Reviewing a minibinder against a WXG100 family protein, one substitution at a time

The target is a WXG100 family type VII secretion target from *Ectothiorhodospira mobilis*. Proteins of this family are small, helical and exported by type VII secretion systems.

Target sequence: MAGDTLFYAGLAGARQDRIDRLKRYNRELQGYVDSLDAQVQQLNQALQSWQEEAVEGRASAGVALKAFKEVTGKTVREHFGDAETDRRVALEREDYKKFQGLR

The binder is a 69-residue minibinder built from three helices.

Starting design: MSEPLTPRSHRRAKRRFRRTFFIIYRTLRRRLGLSSEQADEIRRAIDEADFPEAARLIRAAVREARRRS

Co-folded model of the target and the binder:
């Protein structure tokens, strides 16, 4: 009786230890899933914001190009020509960097 | 939009809009004789990538210049 009880208590203890390890692992996996879900939600919000910014940027650029054409009588490309427009884009890139770095 | 929306493509589009606005801004600043205050407002909006605001300010400056001419 006592020997049988101690033997079964040892087997039950080993099985309980395995159950406890599996439960802990399951909780860790659930925490990881929750973390990934939060990251997906943050990325979806950022993606939606980027889509809205792109639409707004295109519309805003159209307004500015129309204003340019109203004042100069030409589009930017018509006013400067393709080669000169490309050269001015490169120069403005350098000026813009300098402007941000100094001011 | 012809390319997929990724963080890199978003940053590229933003830089492209800034360059376009800055070219327009420099030309119109000279042609319209913008005050320091007007020029600074437009420039600030471009720097912050607030393109709707930049466009609004540019449009307002053109309208104001035409009323004065």
């Amino acid at each position: 009786m006592a020997g049988d009880t101690l033997f079964y208590a040892g087997l039950a203890g080993a099985r309980q230890d395995r159950i406890d390890r599996l439960k802990r692992y399951n909780r860790e996996l659930q925490g990881y899933v929750d973390s990934l879900d939060a990251q997906v939600q943050q990325l979806n919000q950022a993606l939606q914001s980027w889509q809205e910014e792109a639409v707004e940027g295109r519309a805003s650029a159209g307004v500015a190009l129309k204003a340019f054409k109203e004042v100069t009588g030409k589009t930017v490309r018509e006013h400067f020509g393709d080669a000169e427009t490309d050269r001015r884009v490169a120069l403005e890139r350098e000026d813009y960097k300098k402007f941000q770095g100094l001011r | 939009m012809s390319e997929p929306l990724t963080p890199r493509s978003h940053r590229r589009a933003k830089r492209r809009f800034r360059r376009t606005f800055f070219i327009i801004y420099r030309t119109l600043r000279r042609r319209l004789g913008l005050s320091s205050e007007q020029a600074d407002e437009i420039r600030r909006a471009i720097d912050e990538a607030d393109f709707p605001e930049a466009a609004r300010l540019i449009r307002a400056a053109v309208r104001e210049a035409r009323r004065r001419s």

The site lies on the target's helices. Its middle is mostly small or greasy: S60, A61, A64, L65, F68 and V71. Toward one end sit L47, W50 and the acidic E53; along another edge run R88, V89, E92, R93 and Y96, where charges of both signs stand close together. In the starting design, binder helix 1 covered most of this surface, with F21, I24 and L28 over the middle, P7 and H10 by W50, and R18 and R19 near Y96 and R93. Binder helix 3 added A55 and V62. Structures and outcomes alike are computed, not measured: each effect comes from comparing how a structure prediction model rated the interface before and after a change. Each variant below was built on the current lead, which at first was the starting design.

1. The first variant was F21K, in the middle of binder helix 1. F21 had packed against target S60, A61 and A64. Quick pass on F21K: it seemed to hurt predicted binding, by a plain margin, and the starting design remained the current lead. The model gave no reliable placement for K21, so its new contacts cannot be described. A likely reason is that lysine replaced a broad aromatic ring with a charged chain over small, mostly nonpolar target residues.

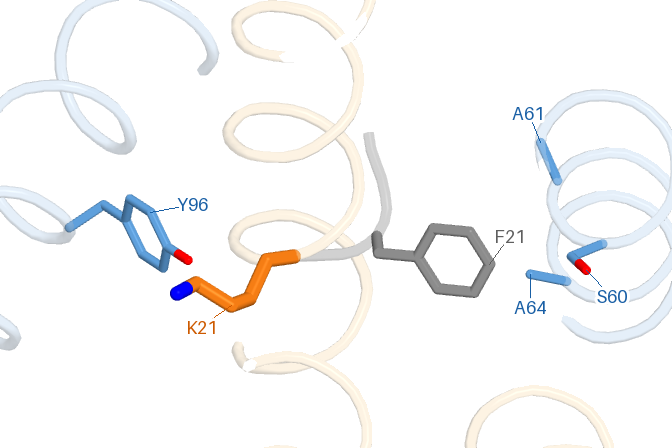
F21K laid onto the earlier design's pose, with the old side chain in gray, the new one in orange and target residues S60, A61, A64 and Y96 in blue. Throughout, dashed lines are the polar contacts of just the one model drawn; only those that persist from model to model count as bonds in the text.

2. K14M changed a helix 1 residue near the W50 end of the site. K14 had only grazed target E53. The substitution appeared strongly beneficial to predicted binding, and K14M became part of the current lead. M14 now packed against E53, as did binder H10, while binder T20 reached target L65. Less helpfully, binder R30 came near target R88, which has the same charge. Methionine's uncharged, flexible chain may have settled more closely on the surface than lysine did, though these contacts only partly explain so large a gain.

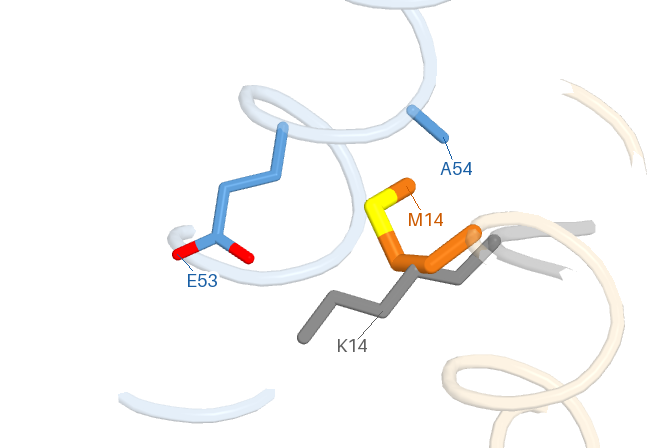
K14M beside target residues E53 and A54.

3. L28K placed a charge further along helix 1, where L28 had packed against target F68 and V71. The variant was annotated as strongly affinity-lowering in the predictions, so the lead kept L28. No trustworthy position emerged for K28. The probable problem was polarity: lysine's charge is poorly suited to a patch formed by phenylalanine and valine.

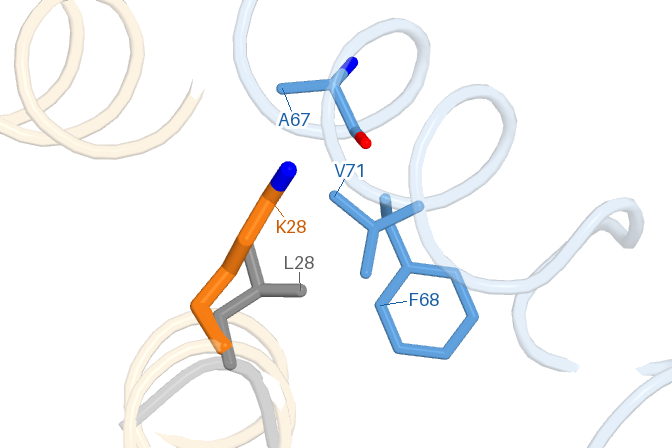
L28K laid onto the earlier design's pose, near target residues A67, F68 and V71.

4. F51Q altered the start of binder helix 3, where F51 had made only marginal contact with target S60. Quick pass on F51Q: it seemed to hurt predicted binding badly, and F51 stayed in the lead. The interface around Q51 was not modelled with confidence. So slight a contact does not explain so large a loss; perhaps the large aromatic side chain mattered more to the binder's own packing than to the target.

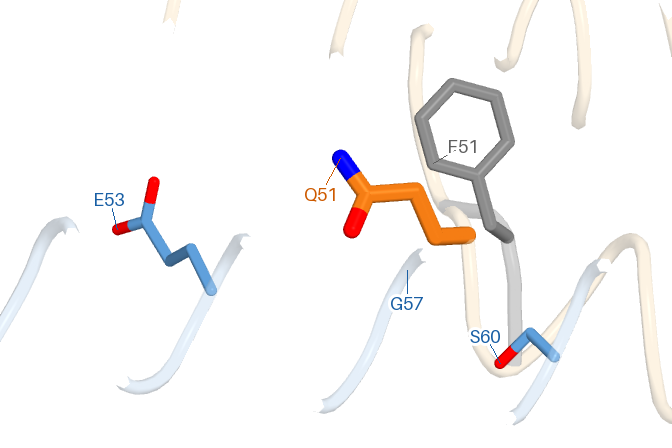
F51Q laid onto the earlier design's pose, near target residues E53, G57 and S60.

5. E3P/R18Y joined a change in the binder's N-terminal loop to one on helix 1. E3 had no steady target contact, whereas R18 had packed against target Y96. The pair appeared severely detrimental to predicted binding, and neither substitution was carried forward. Neither new residue could be placed reliably. The loss could not be assigned to one member of the pair from this variant, and the earlier contacts did not settle the matter.

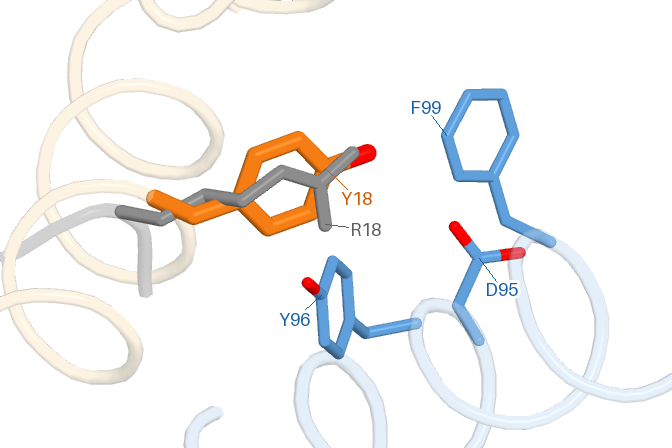
R18Y from the pair, laid onto the earlier design's pose near target residues D95, Y96 and F99.

6. P52G addressed the neighbor of F51 at the start of helix 3. P52 had lightly touched target E56 and S60. The variant was annotated as strongly affinity-lowering, again as a prediction, and the lead retained P52. The model was unsure where G52 belonged. Those light contacts cannot account for the size of the drop; one possible factor is that glycine is far more flexible than proline and may have loosened this turn into the helix.

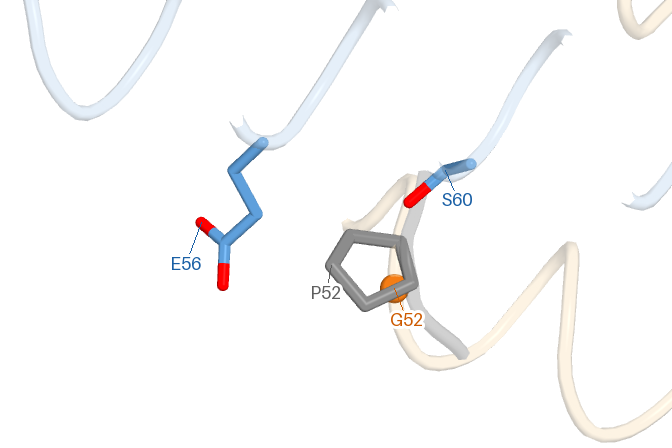
P52G laid onto the earlier design's pose, near target residues E56 and S60.

7. F21L/I23L changed two helix 1 residues together. F21 had packed against target S60, A61 and A64, and I23 against target R88 and V89. Quick pass on F21L/I23L: the pair seemed to hurt predicted binding by a large margin, and the lead was unchanged. No dependable contacts were available for either leucine. Both replacements were still greasy, so greasiness alone was evidently not enough; losing the aromatic ring at position 21 may have contributed, but the two effects were not separated.

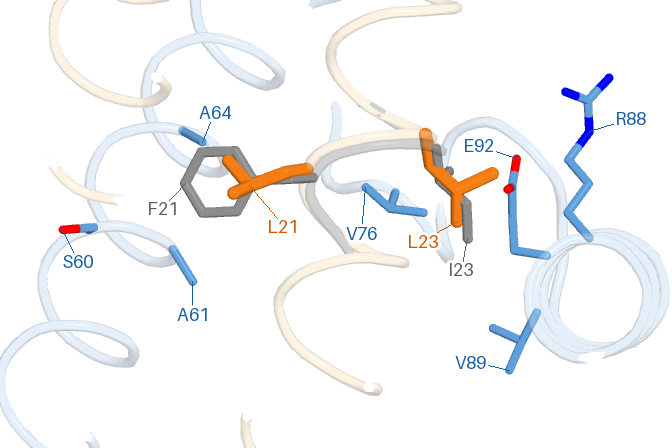
F21L/I23L laid onto the earlier design's pose, among target residues S60, A61, A64, V76, R88, V89 and E92.

8. H10K tested the helix 1 residue beside the target's tryptophan. H10 had packed against target W50 and E53 and formed a hydrogen bond with E53. The substitution appeared highly detrimental to predicted binding, so H10 stayed. K10 had no well-supported position. Lysine could in principle attract acidic E53, but it lacks histidine's aromatic ring, and that loss beside W50 is a plausible cause.

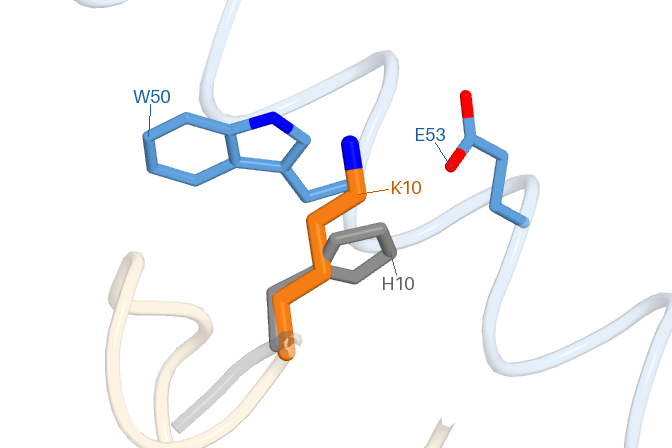
H10K laid onto the earlier design's pose, near target residues W50 and E53.

9. R18Y was then made alone, without the loop change. R18 had packed against target Y96. This variant was annotated as strongly affinity-lowering in the predictions, and the lead kept its arginine. The pose was again too uncertain to give contacts for Y18. The single substitution was therefore enough to cause a large predicted loss, leaving any effect of E3P unresolved. Tyrosine can also pack on an aromatic ring, so the loss of arginine's positive charge is the likelier culprit.

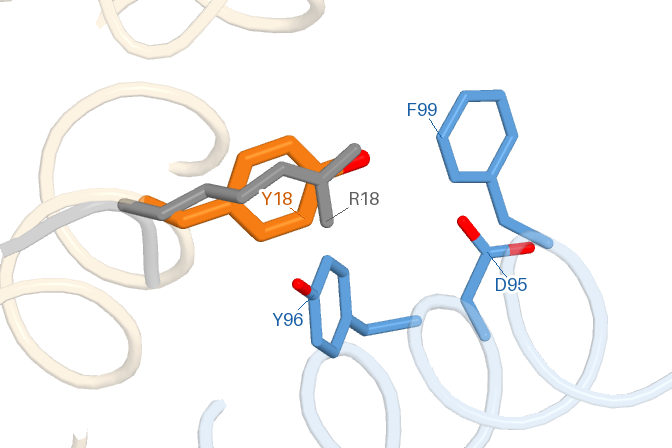
R18Y alone, laid onto the earlier design's pose near target residues D95, Y96 and F99.

10. F21V/L28I trimmed one helix 1 residue and reshaped another. F21 had covered target S60, A61 and A64; L28 had packed against target F68 and V71. Quick pass on F21V/L28I: it seemed to hurt predicted binding severely, and both original residues remained. Neither replacement had a pose firm enough to interpret. Valine is much smaller than phenylalanine and may have left the middle of the site poorly filled, but the share due to L28I is unknown.

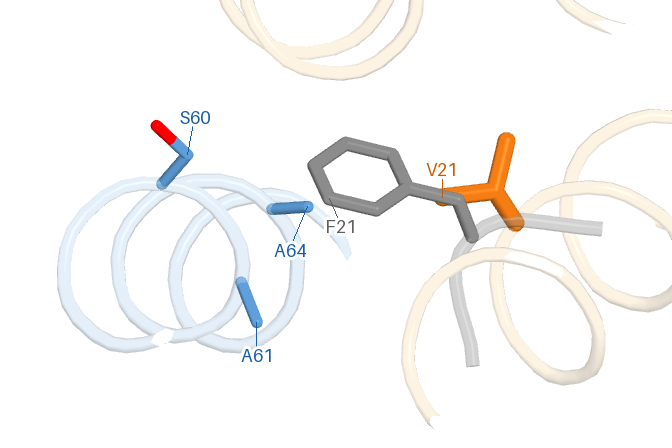
F21V from the pair, laid onto the earlier design's pose near target residues S60, A61 and A64.

11. P7Y/F21L paired a change at the beginning of helix 1 with one at its middle. P7 had packed against target W50, and F21 against target S60, A61 and A64. The pair appeared strongly detrimental to predicted binding and was left out of the lead. Contacts for Y7 and L21 could not be read with any assurance. The loss of the ring at position 21 is again a possible reason, while the effect of Y7 could not be isolated.

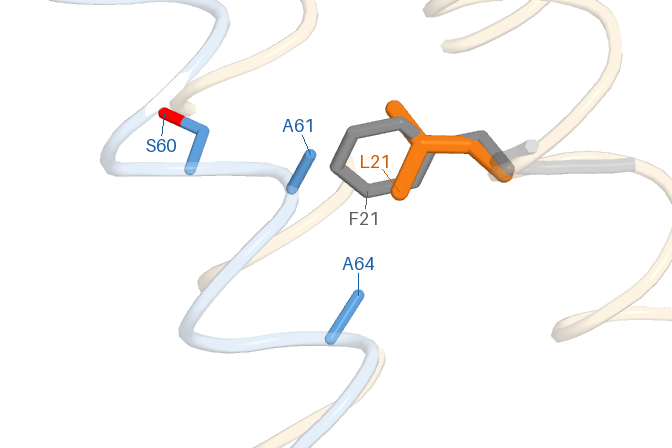
F21L from the pair, laid onto the earlier design's pose near target residues S60, A61 and A64.

12. R19I/D47R combined a helix 1 substitution with one on binder helix 2. R19 had packed against target E92 and R93, with its positive charge close to that of R93. D47 had no steady target contact. The variant was annotated as affinity-enhancing, a plain predicted gain, and both substitutions entered the current lead. I19 packed against target V89, E92 and R93, while R47 just reached target F99. Binder R15 now lay near R93, so some like-charge crowding remained. Removing the charge at position 19 may have eased repulsion there, but the pair does not show which substitution earned the gain.

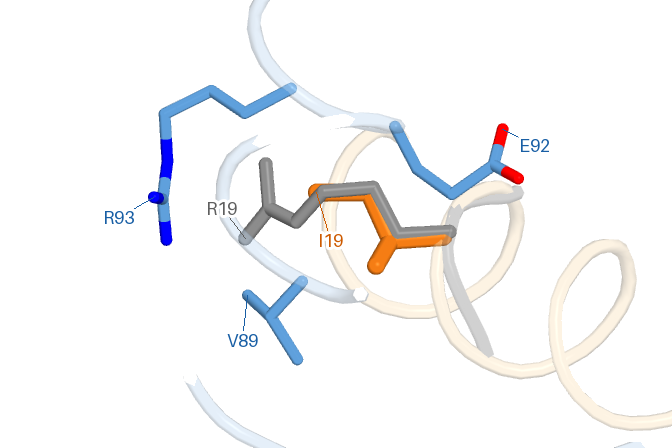
R19I from the pair, near target residues V89, E92 and R93.

13. I24V/T27V modified two neighboring contacts on helix 1. I24 had packed against target A64, L65 and F68, and T27 against F68. Quick pass on I24V/T27V: it seemed neutral for predicted binding, so the lead was not changed. V24 kept A64 and F68 but lost L65, while V27 kept F68 and added F80. Elsewhere, binder I23 gained target V76 and L28 gained A67. The likely explanation is that these small, uncharged side chains preserved enough nonpolar contact.

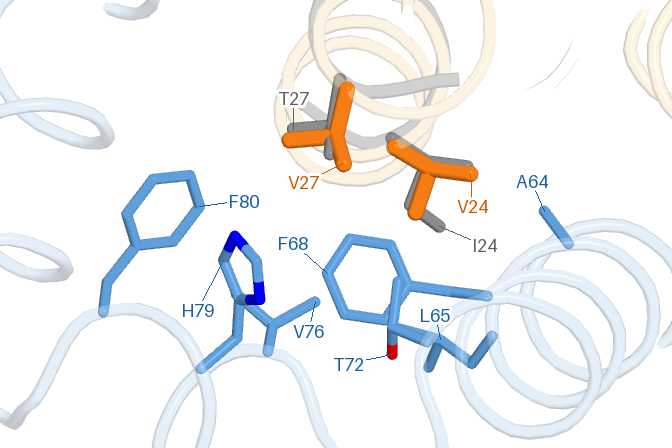
I24V/T27V among target residues A64, L65, F68, T72, V76, H79 and F80.

14. F51Q/P52T revisited both residues at the start of helix 3. F51 had barely met target S60, and P52 had made light contact with target E56 and S60. The pair appeared strongly detrimental to predicted binding and was not adopted. This time contacts could be read: Q51 lightly touched target E56, G57 and S60, and T52 formed a hydrogen bond with E56. These additions did not rescue the design. The loss of F51's large aromatic side chain may again have been costly, though the part played by P52T is unclear.

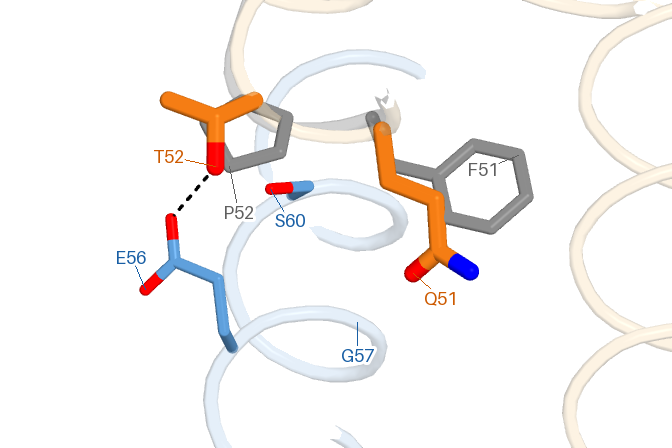
F51Q/P52T near target residues E56, G57 and S60.

15. M1S changed the binder's first residue, in the N-terminal loop. M1 had only brushed target R58. The variant was annotated as affinity-preserving in the predictions, and the lead kept M1. S1 had no steady target contact. The simplest inference is that so weak a contact had little to lose, even when a large greasy side chain became a small polar one.

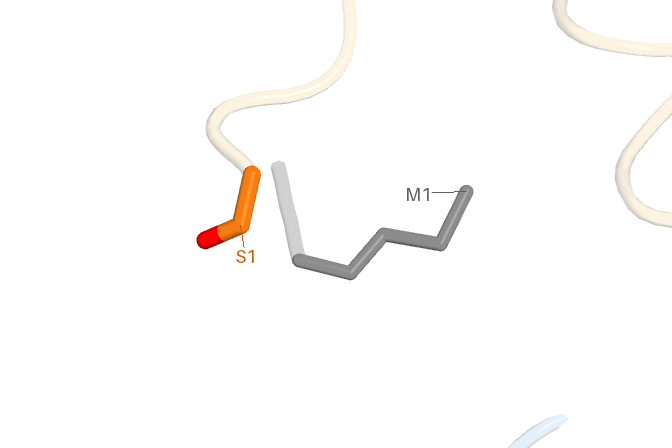
M1S, with no target residue close enough to be drawn.

16. L5M/R15K made two conservative changes. L5, in the loop, had packed against target L47. R15, on helix 1, had packed against target Y96 while lying near like-charged R93. Quick pass on L5M/R15K: it seemed neutral for predicted binding, and the lead stayed as it was. M5 packed against target W50 and Q51 instead of L47, while K15 held Y96 and packed against R93 despite the shared charge. Each replacement preserved its predecessor's general character, which probably explains the small effect.

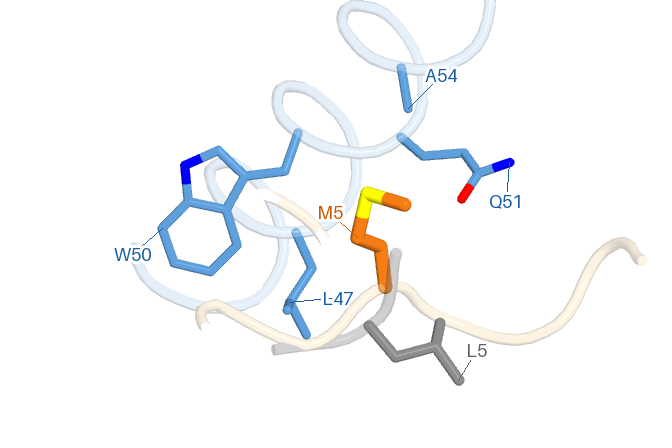
L5M from the pair, near target residues L47, W50, Q51 and A54.

17. I24V isolated one half of an earlier pair. I24 had packed against target A64, L65 and F68. The substitution appeared inconsequential for predicted binding, and isoleucine remained in the lead. V24 retained A64 and F68 but gave up L65, while binder L28 picked up target A67. Valine is slightly smaller but equally nonpolar, which fits the nearly unchanged result.

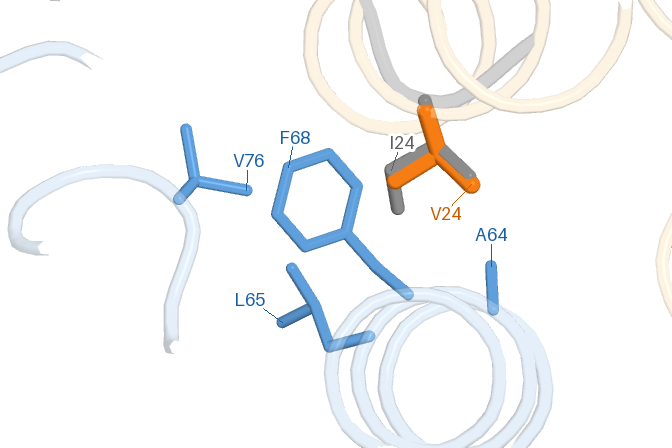
I24V alone, near target residues A64, L65, F68 and V76.

18. P7W/F21R placed a large aromatic side chain near target W50 and a charged one at the middle of the site. P7 had packed against W50, and F21 against target S60, A61 and A64. The variant was annotated as strongly affinity-lowering by prediction, and neither substitution was kept. The new side chains could not be positioned with confidence. Arginine's charge and lack of an aromatic ring may have suited the small residues under position 21 poorly, but the contribution of W7 was not separated.

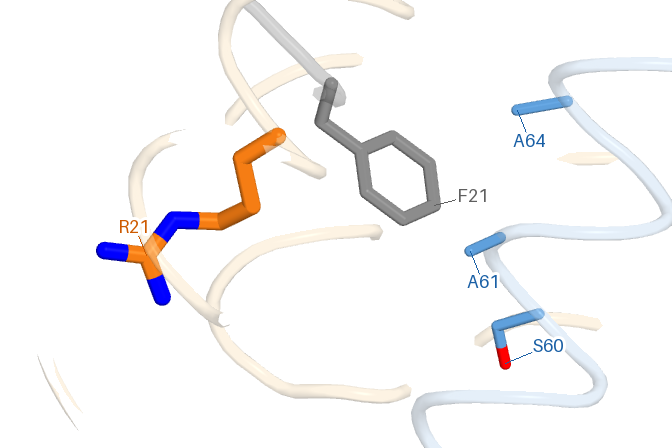
F21R from the pair, laid onto the earlier design's pose near target residues S60, A61 and A64.

19. I23W/L28M enlarged one helix 1 side chain and changed the shape of another. I23 had packed against target R88 and V89, and L28 against target F68 and V71. Quick pass on I23W/L28M: it seemed to hurt predicted binding by a large margin, and the lead kept both original residues. No settled contacts could be assigned to W23 or M28. Tryptophan may have been too bulky for the space occupied by isoleucine, although L28M could also have contributed.

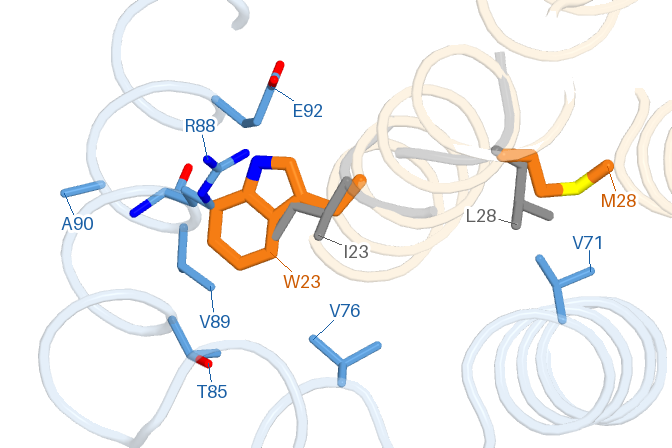
I23W/L28M laid onto the earlier design's pose, among target residues V71, V76, T85, R88, V89, A90 and E92.

The best design overall was the lead established by R19I/D47R, which also carried K14M. It was predicted to bind far better than the starting design.

Final design: MSEPLTPRSHRRAMRRFRITFFIIYRTLRRRLGLSSEQADEIRRAIREADFPEAARLIRAAVREARRRS

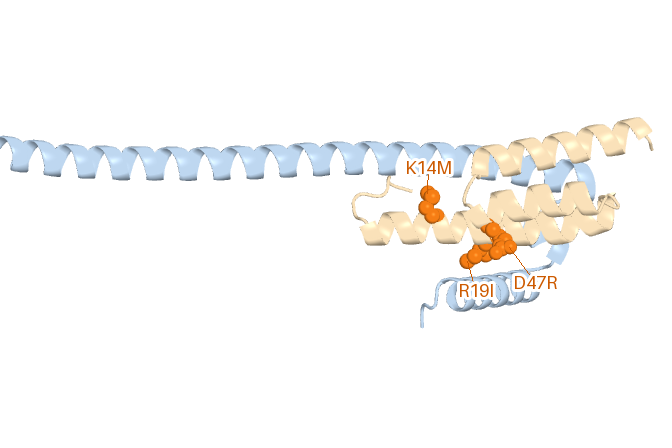
The whole final complex, with the target in pale blue, the binder in pale orange and the side chains that differ from the start as orange spheres.

What this target wants, as far as the predictions favor anything, is a mostly nonpolar helix 1 with polar and charged residues placed selectively around it. Over target S60, A61 and A64, they favor phenylalanine at binder position 21. Lysine alone was worse there, and pairs containing leucine, valine or arginine also lost, though those pairs do not isolate position 21. Over target F68 and V71, they favor leucine at position 28 and warn clearly against lysine; isoleucine and methionine were seen only in losing pairs. Position 24 needs a nonpolar side chain, but isoleucine and valine served about equally well.

Near target W50 and E53, the predictions favor histidine at position 10 over lysine, and methionine at position 14 over lysine. Near Y96, they favor arginine over tyrosine at position 18. Beside V89, E92 and R93, isoleucine at position 19 was favored together with arginine at position 47, with the credit still shared. Isoleucine at position 23 is the safer choice, since its leucine and tryptophan replacements appeared only in losing pairs.

At the start of helix 3, F51 and P52 deserve protection despite their light target contacts: F51Q and P52G each brought a large predicted loss alone. The loop's first residue is more forgiving, and the joint L5M/R15K result suggests room for conservative changes there too. The main things to avoid are charge over the nonpolar middle and the assumption that a weak contact marks a dispensable residue.